# Designing a minibinder for a gamma-glutamylcyclotransferase family protein

The target is a gamma-glutamylcyclotransferase family protein from *Nocardiopsis rhodophaea*.

Target sequence: MVLPPPRGGGASIDVARGPKAGDALFSYGTLMFPEIRIALLGRTVRCRPAAVCGWRAAALKGRPYPGLVAAADATTEGVVILGLSGLDWKTIDRFEGPEYLCRLLDLAGGGTAWAYLWLDPSVVCDDNWDPRRFGRDTLRTYLTAWYEQ

Starting binder: MFTEEQEEALEEFRDYLESYEPGGSLQPFLGTFDALIEAFGIKSPAAKEIVKKMLLEFFSFVASEEVDEEDALAFKKRALENFEKLRKVLEEEQ

Structure prediction before any mutation:
Amino acid sequence: MVLPPPRGGGASIDVARGPKAGDALFSYGTLMFPEIRIALLGRTVRCRPAAVCGWRAAALKGRPYPGLVAAADATTEGVVILGLSGLDWKTIDRFEGPEYLCRLLDLAGGGTAWAYLWLDPSVVCDDNWDPRRFGRDTLRTYLTAWYEQ
Amino acid sequence: MFTEEQEEALEEFRDYLESYEPGGSLQPFLGTFDALIEAFGIKSPAAKEIVKKMLLEFFSFVASEEVDEEDALAFKKRALENFEKLRKVLEEEQ
């Protein structure tokens, strides 16, 4: 099951539905990079700096991308991505995949956004993911050149 | 001839592609491919062309509205074929 579980036990709660068109996404990983968002979504989308308290963007064993996991004393900085259509959400969900659970989080400073939480604690590292190492020279440069206006 | 880091990046990307099944996650493609690109520093025209093709086909596949199981398996097959071409080019550049 890749959908969020119902909250509150046996009775179905409407939060079992995932994000819808117009809902905001909080990104702490590869989708923080505009080159990746443009390549994935086919256009520039509006975003703003944001953070979530009580979560950390952990390094994952054997994976070059992060997972957001609970950490009471941590705050993770990222971006809130806006203006997403229903098709955009389907594309993002396909990209992220079933190892994540998409959940609505409170943003530091107010408001909410959906985020992809990492499910499998067995591969979570003590260290956090280092975004400075992703896509430095070749990948992001290629994507920038293809989608520059 | 490849360094240990380069061999690991090749192995991780290939392992992802071989384990991919329709409906599975596509983020690992991008992440393991980025690690591969960074480990080699892709500089030659031949390698750059293959990398470009693999990335264009990946993003086109991820954004497709009409993906069935046959489409996903075709993507996997083409990605593996292009990976082997890339590996051969990189070996020749050593």

All structures and outcomes here are predicted rather than measured, so real binding may differ.

## Trial 1

Two swaps are made in the binder: Asp34 to Ser and Phe59 to Leu. Asp34 rests against target Phe134 and Leu139 and hydrogen-bonds to the Gly135 backbone, while Phe59 covers target Ala39, Leu40 and Leu143.

The variant scores far below the start, which remains the running best. No reliable binding arrangement emerges. Both side chains shrink, so lost packing at either site could be responsible.

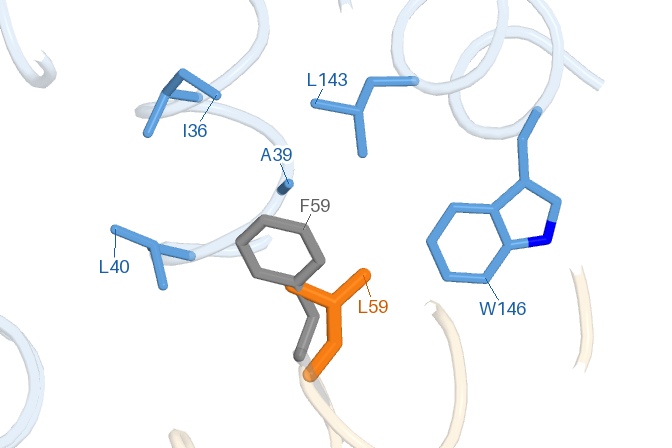
Phe59 to Leu, with the old side chain gray, the new one orange and target residues, including Ala39, Leu40 and Leu143, blue. In every panel, a dashed line is a polar contact in that particular model; a bond that most other predictions lack is treated as absent in the text.

## Trial 2

The binder's second helix takes Pro28 to Phe and Ile37 to Ser. The proline touches target Tyr65, and the isoleucine target Thr138.

Computed binding goes down sharply, and the binder's placement becomes uncertain. Crowding at 28 and lost hydrophobic surface at 37 are both plausible causes.

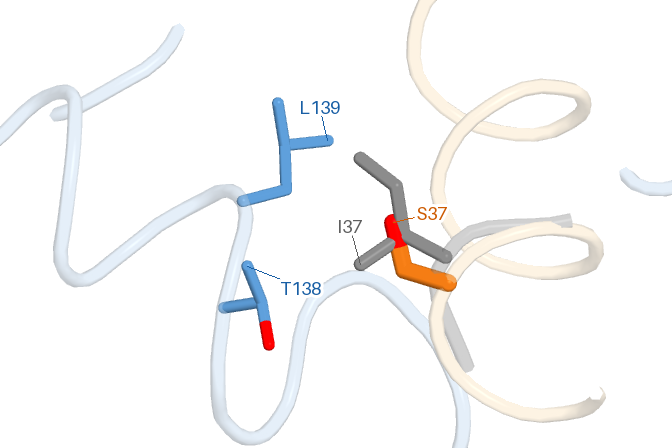
Ile37 to Ser, overlaid on the earlier complex near target Thr138 and Leu139.

## Trial 3

The same helix takes Thr32 to Asn and Glu38 to Gln. Thr32 only grazes target Pro64, and Glu38 skims the target from Gly135 through Thr138.

The pair is expected to help and enters the running best. Asn32 settles against target Pro64, Gln38 hydrogen-bonds to the target's Arg133 backbone, and binder Ile37 reaches target Leu139. Glutamine can donate hydrogen bonds and removes a negative charge near target Asp137, which may contribute, though neither swap is tested alone.

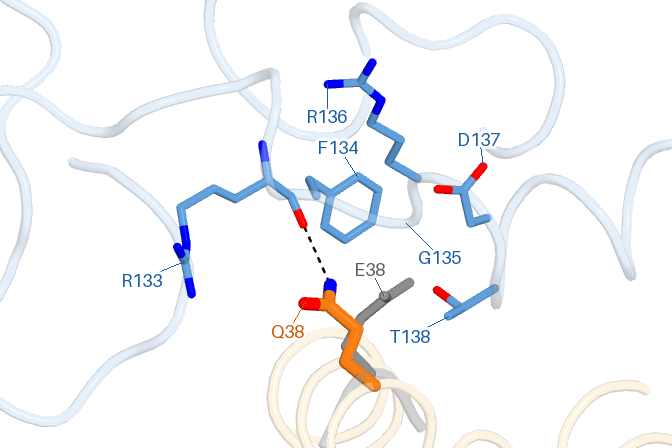
Glu38 to Gln beside target Arg133 through Thr138.

## Trial 4

Next come binder Gln27 to Val and Lys52 to Arg. Gln27 contacts target Tyr65 and Phe95, hydrogen-bonding to Glu96 and the Phe95 backbone. Lys52 lies against target Trp146.

The calculation strongly disfavors the pair and cannot place the binder confidently. Valine lacks glutamine's reach and polar tip, a possible cause, although arginine may also fit poorly.

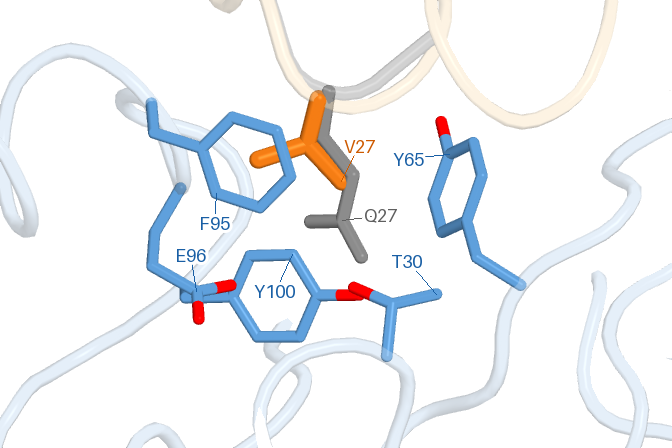
Gln27 to Val, overlaid on the earlier complex near target Tyr65, Phe95 and Glu96.

## Trial 5

The swaps are Pro28 to Gly and Ala35 to Leu, in the binder's second helix. Pro28 leans on target Tyr65, while Ala35 has no steady partner.

Computed binding goes up, and both swaps are carried forward. Gly28 largely releases Tyr65, Leu35 meets target Pro64, and binder Gln27 gains packing against target Glu96 and Tyr100 and a hydrogen bond to the Glu96 backbone. Leucine may add useful hydrophobic cover, or removing proline may let Gln27 settle closer.

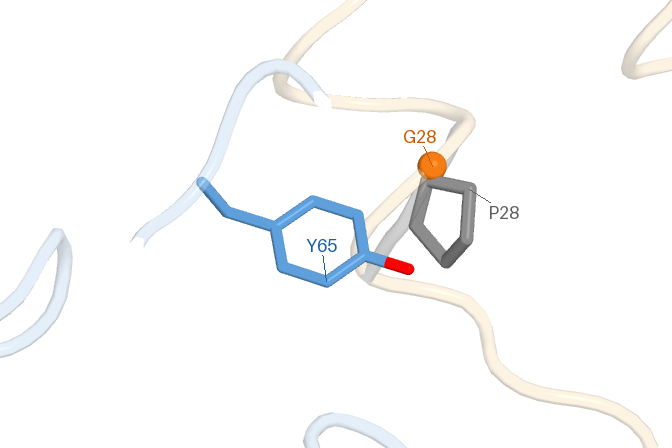
Pro28 to Gly beside target Tyr65.

## Trial 6

This trial combines binder Ser25 to Lys and Leu35 to Met. Ser25, in a loop, hydrogen-bonds to the target's Glu96 backbone, and Leu35 covers target Pro64.

The result scores far below the running best. Lys25 trades that bond for contact with target Tyr65, Met35 hardly reaches Pro64, and binder Gln27 loses its recent gains. A long side chain at 25 may dislodge this neighbor.

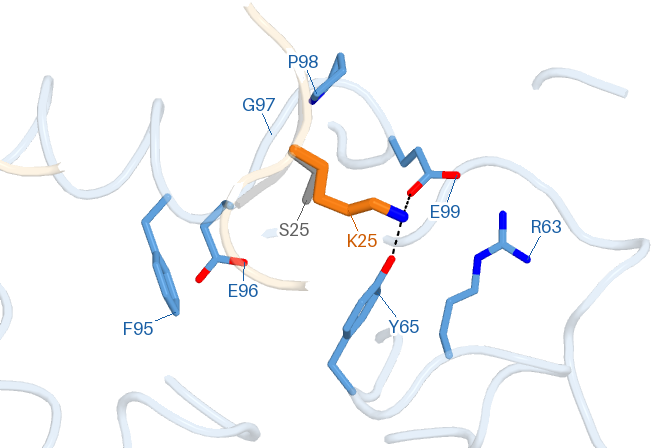
Ser25 to Lys near target Tyr65 and Glu96.

## Trial 7

Binder Asn32 to Lys is paired with Phe59 to Glu. Asn32 touches target Pro64, and Phe59, in the third helix, sits on target Ala39, Leu40 and Leu143.

These swaps are expected to hurt badly. No dependable complex is predicted. Burying a carboxylate in a hydrophobic patch is probably costly, though the lysine may share the blame.

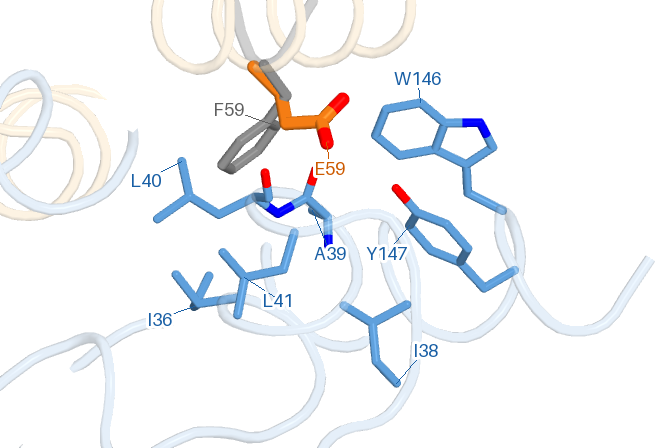
Phe59 to Glu, overlaid on the earlier complex near target Ala39, Leu40 and Trp146.

## Trial 8

Binder Ser25 to Leu is tried alone, replacing the residue bonded to the target's Glu96 backbone.

Computed binding goes down steeply. Leu25 lies against target Tyr65, while binder Gln27 loses its packing with target Glu96 and Tyr100 and its hydrogen bond to Tyr100. As with lysine, bulk here appears to disturb a more valuable neighbor.

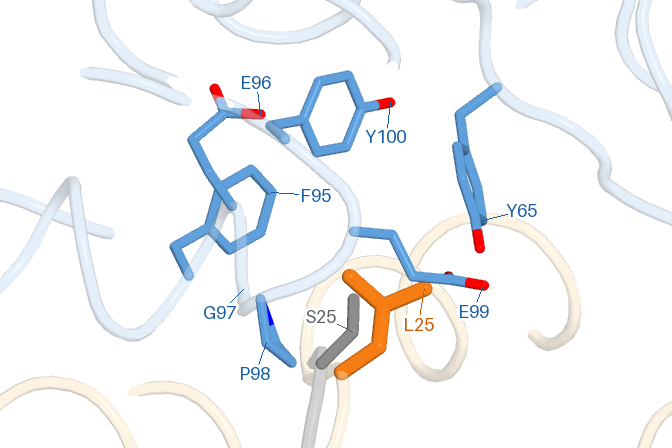
Ser25 to Leu near target Tyr65, Glu96 and Tyr100.

## Trial 9

The binder's third helix takes Ala63 to Gly. The alanine only brushes target Leu40, Thr91 and Arg94.

The swap is heavily disfavored by the calculation. Gly63 no longer reaches Leu40, and farther away target Tyr142 exchanges binder Ile42 for Lys48 and Leu55. These contacts do not readily explain so large an effect; glycine may destabilize the helix.

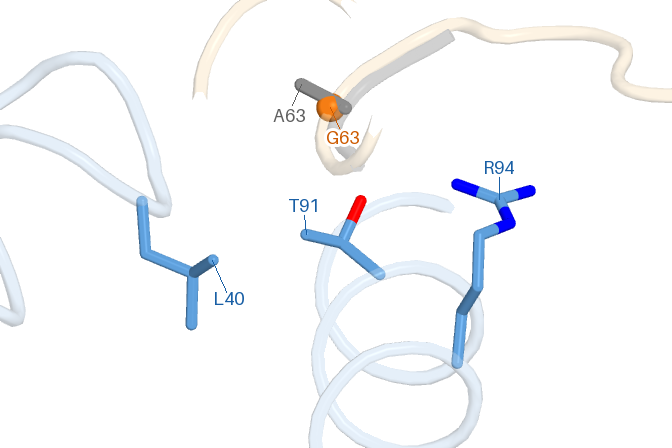
Ala63 to Gly near target Leu40, Thr91 and Arg94.

## Trial 10

The binder swaps are Gln27 to Leu and Phe59 to Leu. Gln27 nestles among target Tyr65, Phe95, Glu96 and Tyr100, and Phe59 spans target Ala39, Leu40 and Leu143.

Together they score far below the running best. Leu27 still packs closely but forfeits hydrogen bonds to Glu96 and Tyr100. Leu59 keeps Ala39 and gains target Trp146, but leaves Leu40 and Leu143. Either loss could matter.

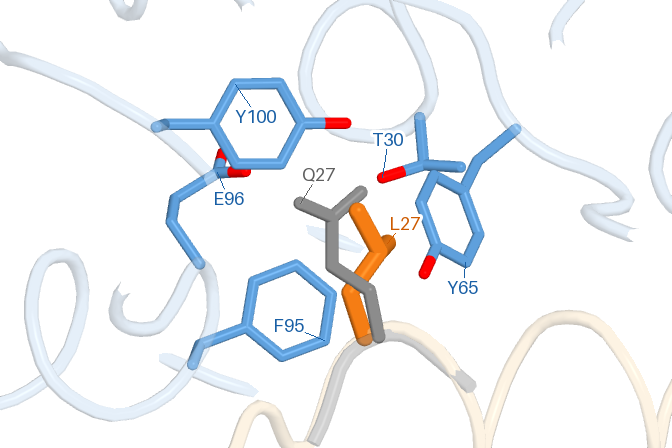
Gln27 to Leu among target Thr30, Tyr65, Phe95, Glu96 and Tyr100.

## Trial 11

In the loop after the binder's third helix, the swap is Ser64 to Lys. In the running best, the serine scarcely touches target Arg94.

The calculation favors lysine, and it is kept. Its backbone hydrogen-bonds to Arg94, while target Lys90 gains a hydrogen bond with the binder's Glu65 backbone and a salt bridge with binder Glu66. Binder Gln27 loses its bond to the target's Glu96 backbone. The benefit may come from repositioning the loop more than from the added charge.

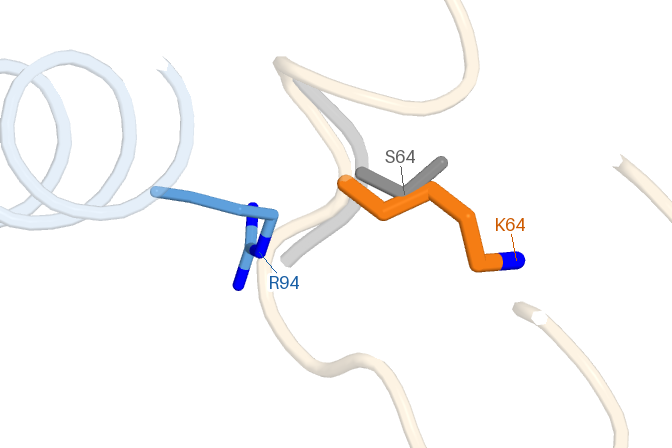
Ser64 to Lys beside target Arg94.

## Trial 12

The binder's second helix takes Gly31 to Leu, at a site in faint contact with target Pro64.

Computed binding goes down. Leu31 reaches target Thr30, Pro64 and Tyr65, but binder Gln27 and Asn32 lose their packing against target Tyr100 and Pro64, respectively. The added side chain may act as a wedge.

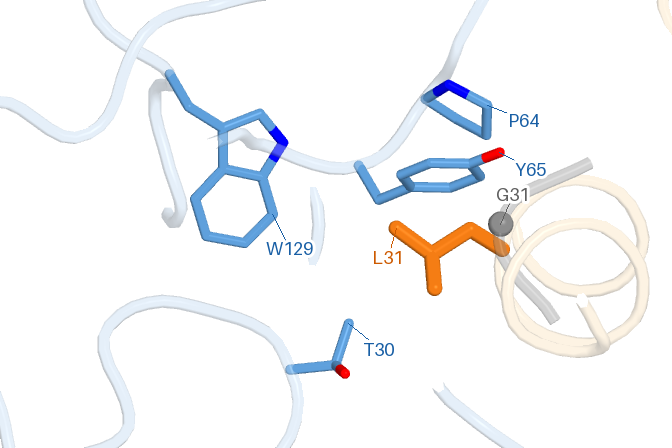
Gly31 to Leu near target Thr30, Pro64 and Tyr65.

## Trial 13

Binder Gly31 to Asn accompanies Val62 to Gln. Gly31 grazes target Pro64, while Val62 contacts target Leu40 and Phe95 and bonds through its backbone to Arg94.

The pair is expected to hurt greatly. Yet Asn31 hydrogen-bonds to target Thr30 and meets Pro64, Tyr65 and Phe134, and Gln62 keeps valine's partners. The contacts leave the result unexplained, though burying polar amides may be costly.

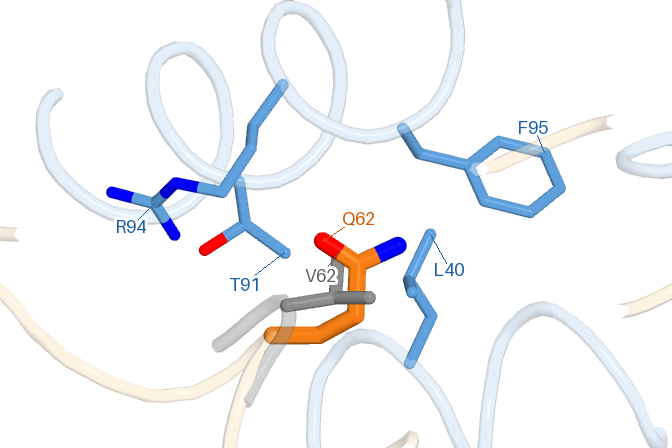
Val62 to Gln near target Leu40, Arg94 and Phe95.

## Trial 14

A binder loop takes Ile42 to Val. The isoleucine rests on target Tyr142 and hydrogen-bonds to it through its backbone.

Computed binding is about unchanged, and the running best keeps isoleucine. Val42 only brushes Tyr142, suggesting that this contact contributes little.

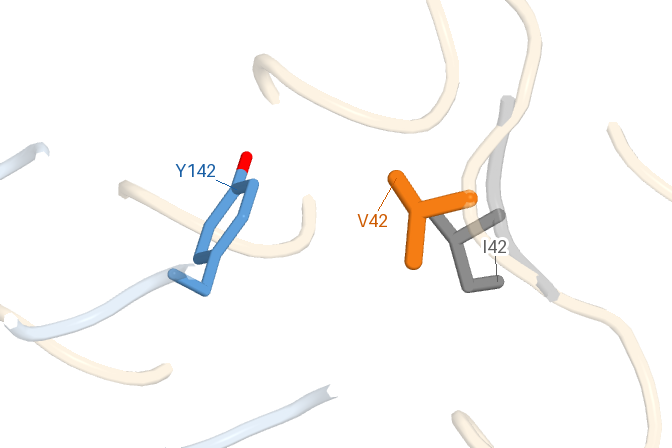
Ile42 to Val beside target Tyr142.

## Trial 15

The binder swaps are Ser25 to Tyr and Val51 to Thr. Ser25 now lightly touches target Tyr65 and Phe95 through Glu99, while Val51 lies against target Tyr142.

The variant is strongly disfavored. Tyr25 packs against Tyr65 and Glu99, and Thr51 hydrogen-bonds to Tyr142, but binder Gln27, Asn32 and Leu55 each lose packing. Bulk at 25 is again a suspect, though polarity at 51 may contribute.

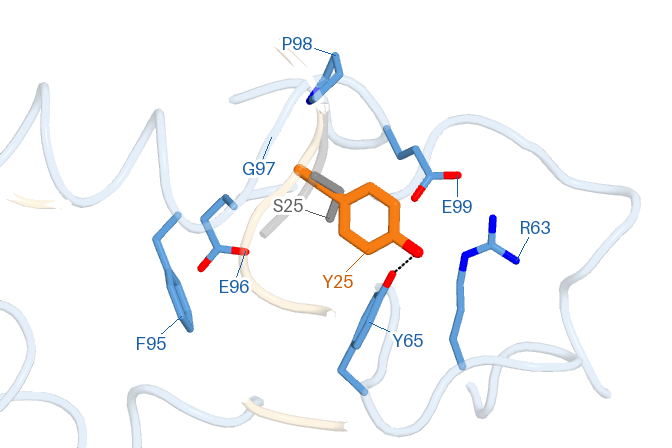
Ser25 to Tyr near target Tyr65 and Glu99.

## Trial 16

Binder Phe59 to Tyr comes with Lys64 to Tyr. Phe59 occupies the patch of target Ala39, Leu40 and Leu143, and the Lys64 backbone bonds to target Arg94.

This design scores far below the running best, with no trustworthy placement. The patch may not tolerate a hydroxyl, or tyrosine may upset the loop.

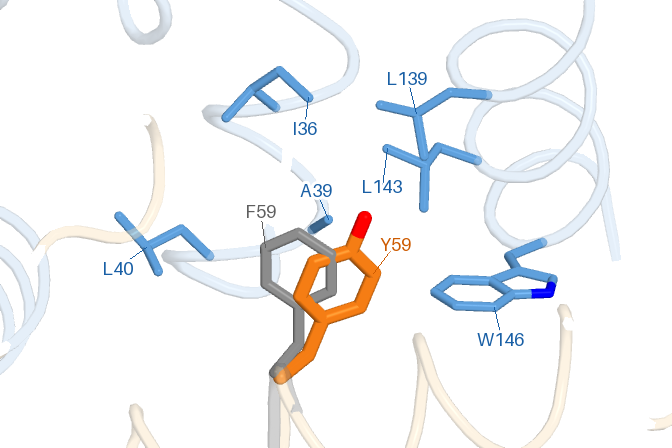
Phe59 to Tyr, overlaid on the earlier complex near target Ala39, Leu40 and Leu143.

## Trial 17

The binder's third helix takes Val62 to Gln and Ala63 to Ser. Val62 sits against target Leu40 and Phe95, and Ala63 skims target Leu40, Thr91 and Arg94.

Computed binding goes down by a wide margin. Both positions keep their partners, but the binder's Glu65 backbone loses its bond to target Lys90. Polar groups may suit the surface around Leu40 poorly, though neither swap is isolated.

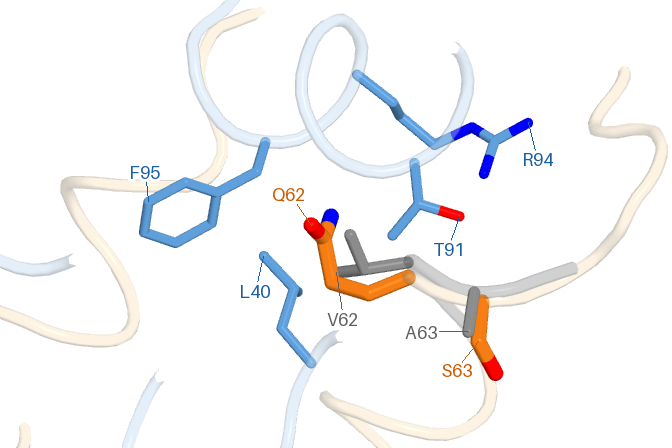
Val62 to Gln and Ala63 to Ser near target Leu40, Thr91, Arg94 and Phe95.

## What this target wants from a binder

The overall best comes from trial 11 and scores far above the start in predicted binding. It carries Pro28 to Gly, Thr32 to Asn, Ala35 to Leu, Glu38 to Gln and Ser64 to Lys.

Final binder: MFTEEQEEALEEFRDYLESYEPGGSLQGFLGNFDLLIQAFGIKSPAAKEIVKKMLLEFFSFVAKEEVDEEDALAFKKRALENFEKLRKVLEEEQ

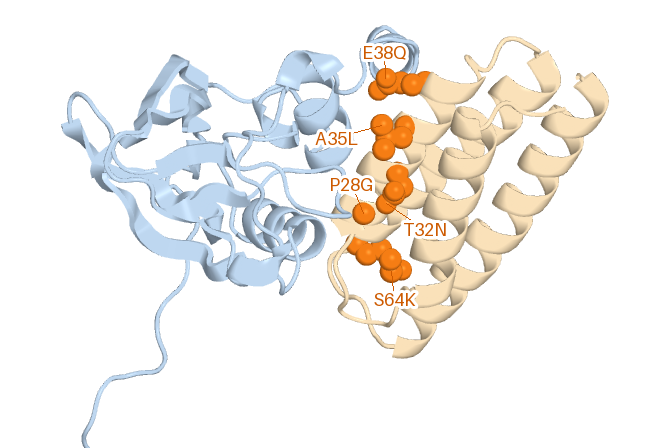
The final complex, with the target pale blue, the binder pale orange and side chains that differ from the start as orange spheres.

The predictions favor a hydrophobic center, with binder Leu30, Leu55, Phe58, Phe59 and Val62 covering target Ile36, Ala39, Leu40, Phe95, Phe134, Leu139, Leu143 and Trp146. Around it they favor polar links: binder Gln27 with target Glu96 and Tyr100, binder Asp34 and Gln38 with the target's Arg133 through Arg136 loop, and binder Lys64 through Glu66 with target Lys90 and Arg94. Binder Asn32 and Leu35 add packing against target Pro64.

The calculation prefers small residues at binder positions 25, 28 and 31, and alanine over glycine at 63. It disfavors every variant that replaces Gln27, Phe59 or Val62, although those swaps always come paired with another. Above all, the predictions argue against adding bulk that wins a new contact while displacing established ones.